Biochemist: The target is a PilT domain-containing protein from Nostocales: MNRYVIDATVAVKWFIPEINSEKAARLLDGNYELIAPDLLLPEFGNILWQKVQLGEITPETSRRIIYNFKTVMLQTYPSTLLLETAVEMANTLAQTVDECFYLALAFMEECQLVTADRKFYNALKISFFADNLLWVEDIANL

The starting minibinder is: MSEAERRRLGKRRAKNVVLMAMHWDGESDISDYIAGLRELRAEDLRPVAAFIDQMGRPGLAEPAAEILVIAEPRDELAA

Structural biologist: All structures and shifts in binding here are computed predictions, unconfirmed by measurement.

Biochemist: The binder's Met22, in helix 1, rests against target Thr85, Glu88, Met89 and Phe107. Is predicted binding tighter or looser after Met22Gln?

Structural biologist: Far looser, with no reliable placement on the target. Glutamine's amide probably suits this partly greasy patch poorly. The starting design remains our template.

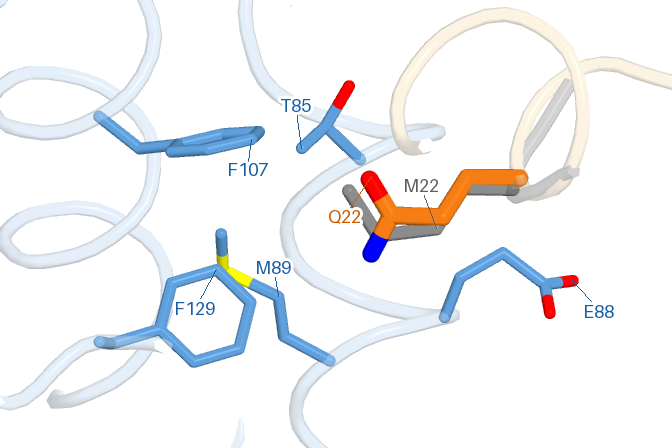
Met22Gln, with the old side chain gray, the new one orange, and target Thr85, Glu88, Met89 and Phe107 blue. In every panel, a dashed line is a polar contact in that particular model; the text counts only contacts that most of the models share.

Biochemist: In that helix, Lys15 touches target Phe107 and salt-bridges Glu110, while His23 touches target Glu84 and hydrogen-bonds to Thr85. Does a mutant combining Lys15Asn, Met22Tyr and His23Gln lose or gain affinity?

Structural biologist: It is predicted to lose a great deal. No convincing complex emerges, and this mutant alone can't apportion blame.

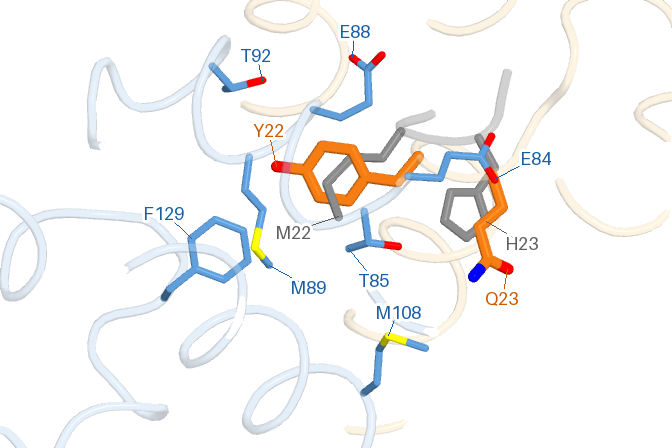
Met22Tyr and His23Gln near target Glu84, Thr85, Glu88 and Met89.

Biochemist: Judge Met22Tyr alone, at methionine's patch around target Met89: does modelled binding drop?

Structural biologist: Yes, sharply, again without a dependable pose. The rigid ring may be too bulky, which could suffice to explain the previous result.

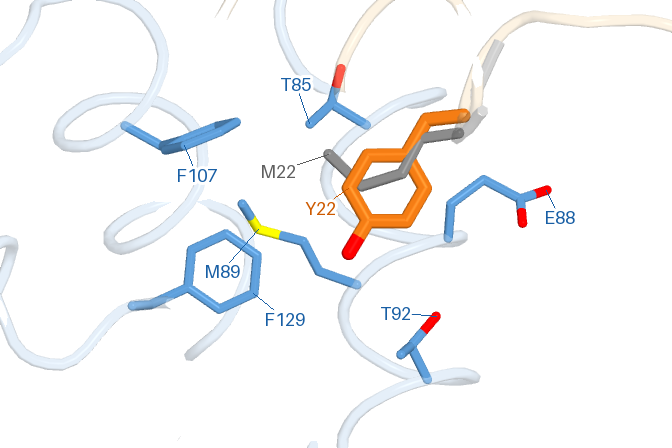
Met22Tyr near target Thr85, Glu88, Met89 and Phe107.

Biochemist: Lys15Arg replaces the lysine paired with target Glu110. Where does it land relative to the template?

Structural biologist: Above it in predicted affinity, so it becomes the template. Arginine gives up the salt bridge but still touches target Phe107 and Glu110, and hydrogen-bonds to the backbone of Phe107 and Met108. Its guanidinium probably suits those carbonyls. The binder's Gln54 also gains packing and a hydrogen bond to target Thr92's backbone.

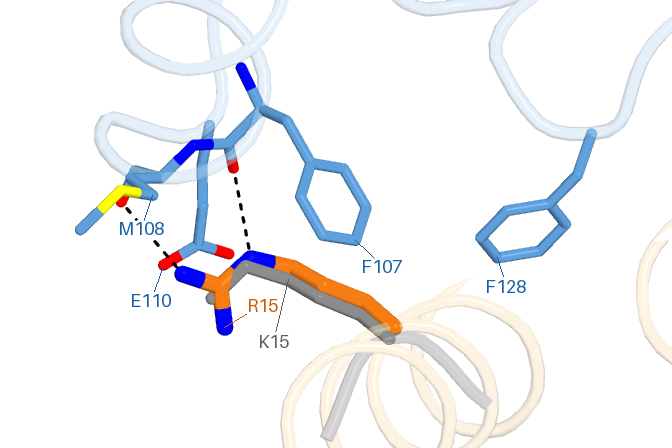
Lys15Arg near target Phe107, Met108 and Glu110.

Biochemist: The binder's Asp53, in helix 3, makes no lasting target contact. Is binding increased, decreased or unchanged by Asp53Glu?

Structural biologist: Essentially unchanged in the prediction. Glutamate keeps the charge and doesn't engage the target either. The template retains aspartate.

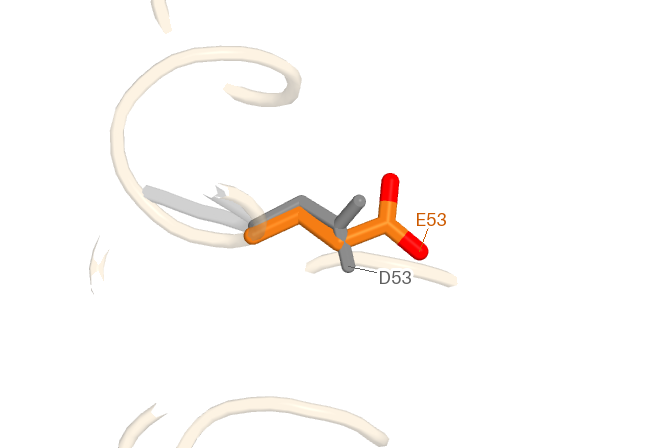
Asp53Glu, with no target residue near enough to draw.

Biochemist: Met22Leu, at the target's Met89 patch, comes with Ile70Glu in helix 4 and Leu77Ala in a loop, both outside the interface. Tighter or looser?

Structural biologist: Tighter, as modelled, and all three enter the template. Leu22 nestles against target Glu88 and Met89, while the other two remain uninvolved. The binder's Phe51 trades target Leu93 for Phe128, which binder Ala14 leaves. Leucine, hydrophobic and less flexible than methionine, is a plausible contributor, but its effect isn't isolated.

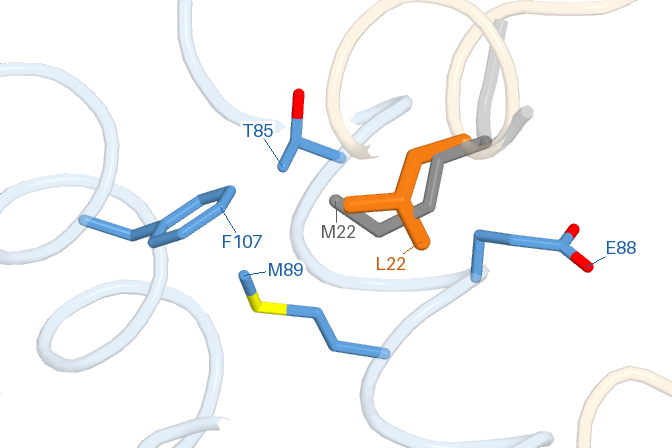
Met22Leu near target Thr85, Glu88, Met89 and Phe107.

Biochemist: With that leucine against target Glu88 and Met89, does Leu22Arg lose or gain affinity?

Structural biologist: It loses heavily in the prediction, and no trustworthy pose remains. Despite the nearby glutamates, a long, charged side chain seems a poor substitute for hydrophobic packing.

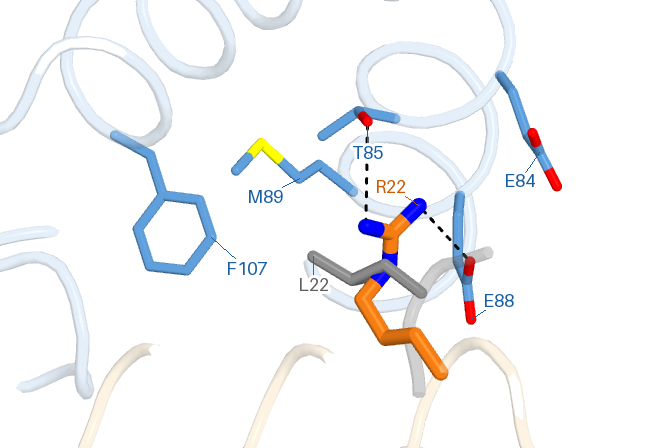
Leu22Arg near target Glu84, Glu88 and Met89.

Biochemist: The binder's Arg15 holds the target backbone at Phe107 and Met108. Does binding drop with Arg15Leu?

Structural biologist: Yes, computed binding drops. The binder sits differently, with leucine against target Thr85, Phe107 and Phe129. Its side chain cannot donate hydrogen bonds, suggesting that arginine's help to position the helix.

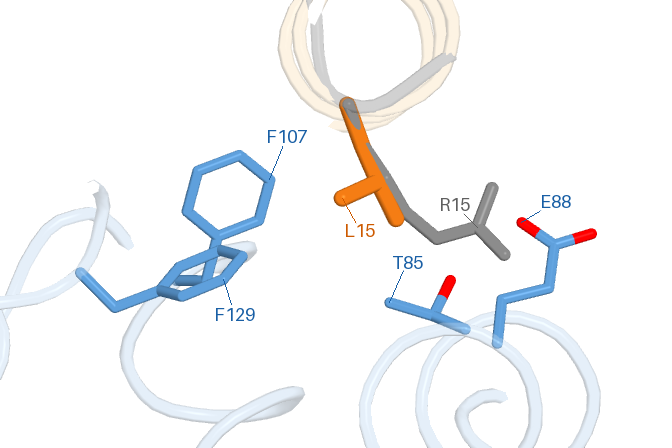
Arg15Leu near target Thr85, Phe107 and Phe129, with the old binder overlaid on the new pose.

Biochemist: The binder's Met55, in helix 3, lies against target Glu88 and Thr92. Where does Met55Arg land?

Structural biologist: Below the template in predicted affinity. Arginine keeps both contacts, adding a salt bridge to Glu88 and a hydrogen bond to Thr92, so the contacts don't explain the loss. Stripping water from the charge may cost more than those bonds return.

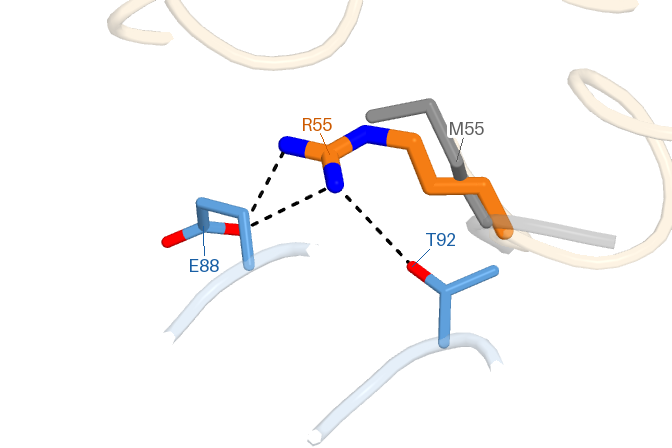
Met55Arg near target Glu88 and Thr92.

Biochemist: Back at the leucine touching target Glu88 and Met89, how would you classify the effect of Leu22Lys?

Structural biologist: Predicted binding is greatly decreased. Lysine salt-bridges target Glu84 and Glu88 and hydrogen-bonds to Thr85, but the binder shifts. Its Arg15 loses the bond to target Phe107, and its Arg12 switches from target Glu110 to Asp131. The new charge pairs apparently can't replace the original fit.

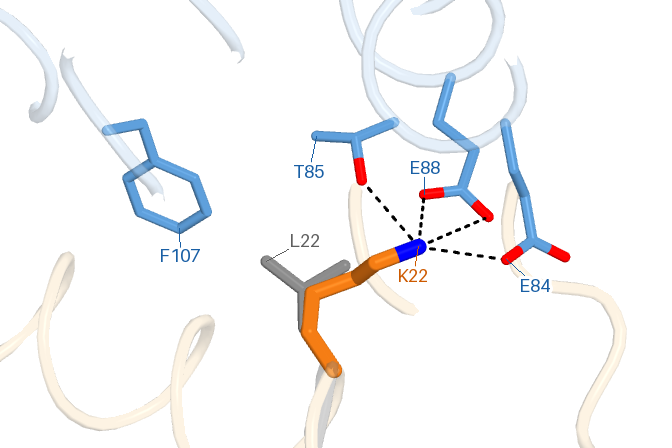
Leu22Lys near target Glu84, Thr85 and Glu88, with the old binder overlaid on the new pose.

Biochemist: In helix 1, Arg12 pairs with target Glu110 and Leu22 meets target Met89; in helix 3, Val48 touches target Phe128. Tighter or looser after Arg12Lys, Leu22Val and Val48Met?

Structural biologist: Much looser, by prediction. Lys12 and Met48 keep those partners, but Val22 touches target Glu84, Thr85 and Glu88, missing Met89. Hydrogen bonds to target Thr85 and Thr92 disappear, though one to Glu84 forms. Valine may be too short, but the changes can't be separated.

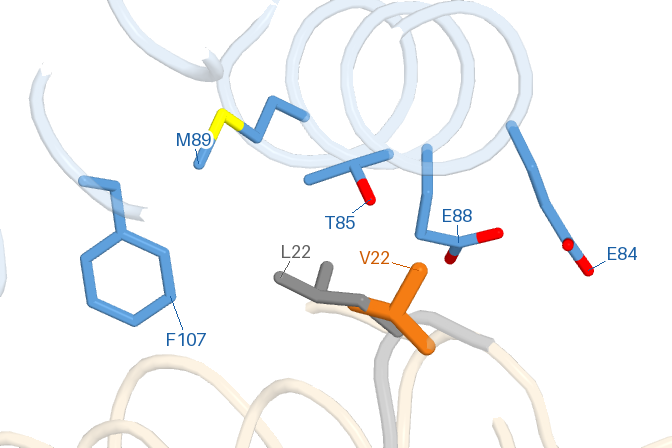
Leu22Val near target Glu84, Thr85, Glu88 and Met89.

Biochemist: The binder's His23 touches target Glu84 and hydrogen-bonds to Thr85. Does His23Gln alone lose or gain affinity?

Structural biologist: It gains predicted affinity and joins the template. Glutamine preserves both interactions, and binder Val18 now reaches target Phe129. The flexible amide may let the helix settle better. Its earlier appearance alongside Lys15Asn and Met22Tyr gave no sign of this benefit.

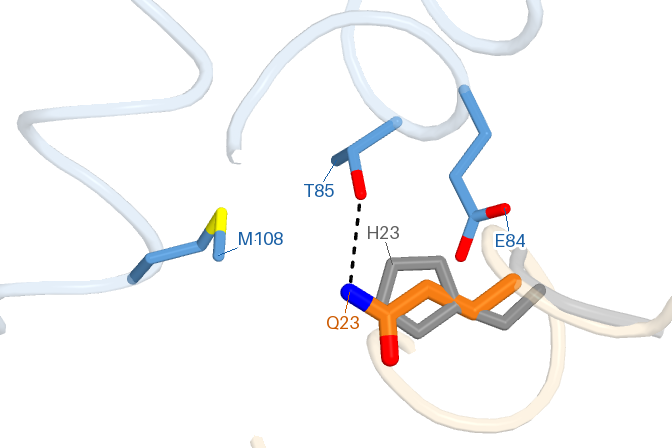
His23Gln near target Glu84, Thr85 and Met108.

Biochemist: Arg57, in a binder loop, salt-bridges target Glu88. Judge Arg57His: does binding drop?

Structural biologist: No, it holds about steady in the model. Histidine hydrogen-bonds to Glu88, and binder Leu19 picks up target Met108, perhaps offsetting the lost bridge. The template keeps arginine.

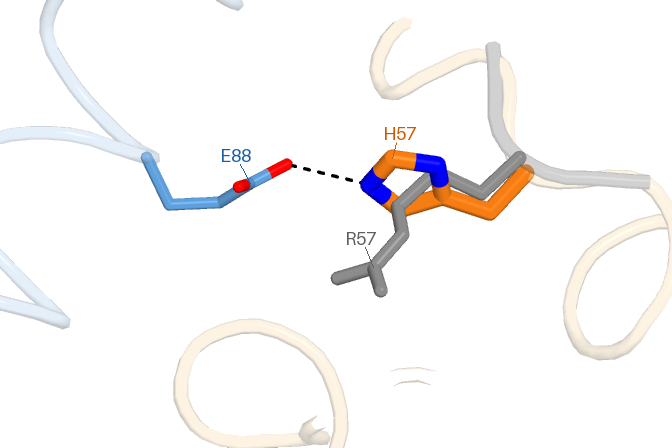
Arg57His near target Glu88.

Biochemist: In helix 3, Pro47 touches target Phe128, Phe51 meets target Thr92, Phe128 and Phe129, and Met55 meets target Glu88 and Thr92. Where does the Pro47Ser, Phe51Pro and Met55Gly mutant land?

Structural biologist: Far below the template in computed affinity. Ser47 and Pro51 touch only target Phe128, while Gly55 just grazes target Thr92, which binder Gln54 releases. Lost packing probably matters, and proline and glycine may destabilize the helix, but no single change can be blamed.

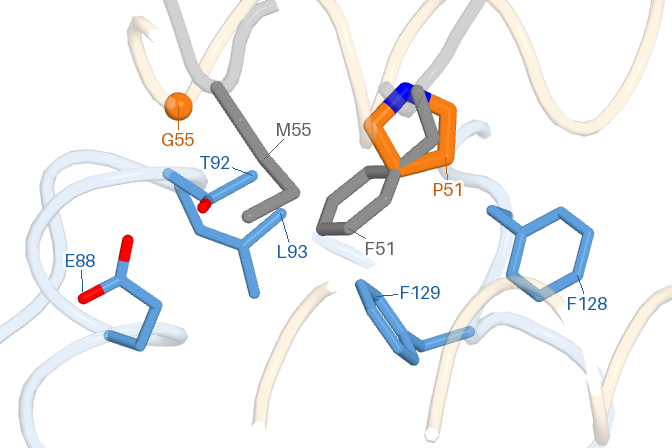
Phe51Pro and Met55Gly near target Glu88, Thr92, Phe128 and Phe129.

Biochemist: The template's Leu22 now contacts target Thr85, Glu88, Met89 and Phe107. Is binding increased, decreased or unchanged by Leu22Ser?

Structural biologist: Decreased, as predicted. Serine hydrogen-bonds to target Thr85 and touches Glu88, but reaches neither Met89 nor Phe107. That hydrophobic contact seems worth more than the new bond.

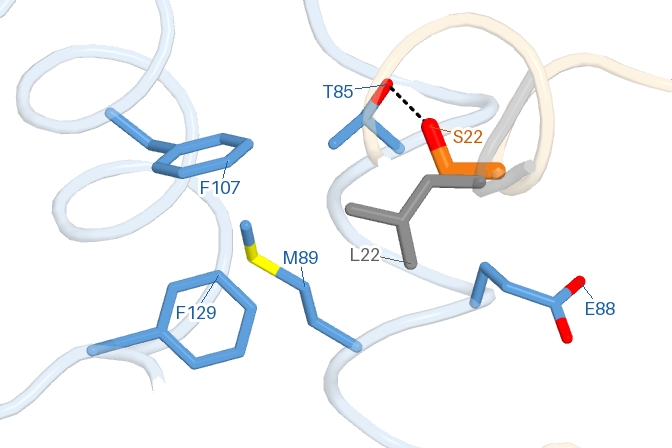
Leu22Ser near target Thr85, Glu88, Met89 and Phe107.

Biochemist: Val18, in helix 1, sits among target Phe107, Phe128 and Phe129. Tighter or looser after Val18Met?

Structural biologist: Looser, in the model. Methionine touches the same rings, but binder Phe51 loses target Phe128. The longer side chain may crowd this cluster.

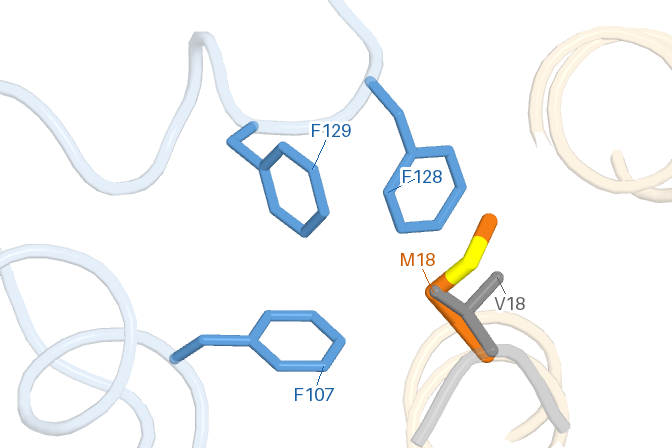
Val18Met near target Phe107, Phe128 and Phe129.

Biochemist: The binder's Val18 and Phe51 share that aromatic cluster, and its Arg57 pairs with target Glu88. Does combining Val18Leu, Phe51Ile and Arg57Lys lose or gain affinity?

Structural biologist: A large loss is predicted. Lys57 keeps the salt bridge, but Leu18 misses target Phe129, and Ile51 retains only target Phe128. Binder Pro47 and Met55 also lose contacts. Poorer packing against the rings is plausible, though no change is isolated.

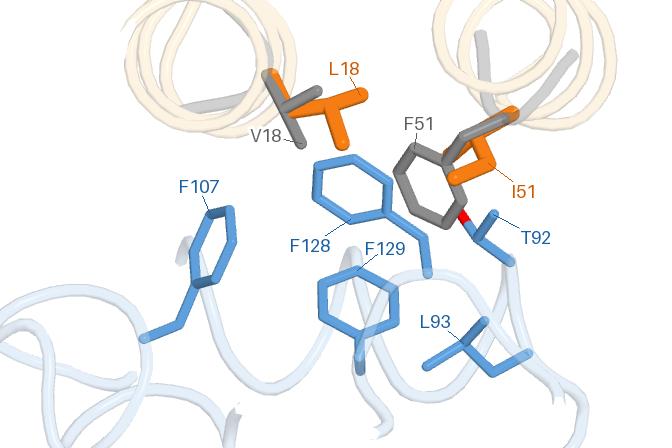
Phe51Ile and Val18Leu near target Thr92, Phe107, Phe128 and Phe129.

Biochemist: Which design is best overall?

Structural biologist: The template carrying Lys15Arg, Met22Leu, His23Gln, Ile70Glu and Leu77Ala, with a confidently modelled interface and far better predicted binding than the start: MSEAERRRLGKRRARNVVLMALQWDGESDISDYIAGLRELRAEDLRPVAAFIDQMGRPGLAEPAAEILVEAEPRDEAAA

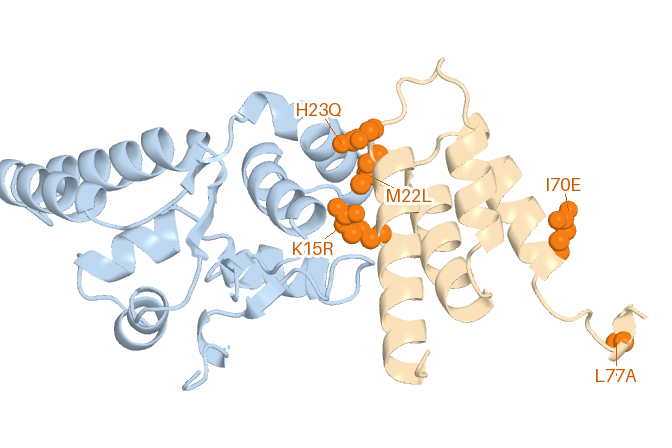
The final complex, with the target pale blue, the binder pale orange and the changed side chains as orange spheres.

Biochemist: What does this target want from a binder?

Structural biologist: The predictions favor a closely fitted hydrophobic core from helices 1 and 3. That means compact valine at 18 and probably phenylalanine at 51 against the target's phenylalanines, leucine at 22 reaching target Met89, and methionine at 55 beside target Thr92.

Around that core, they favor arginine at 15 for the target backbone at Phe107 and Met108, and glutamine at 23 for target Thr85. Binder positions 53 and 57 tolerate the changes tried.

They disfavor polar, charged or aromatic residues at 22, leucine at 15, extra length at 18 and arginine at 55. Even a new salt bridge can come with weaker predicted binding when it replaces a well-fitted hydrophobic side chain.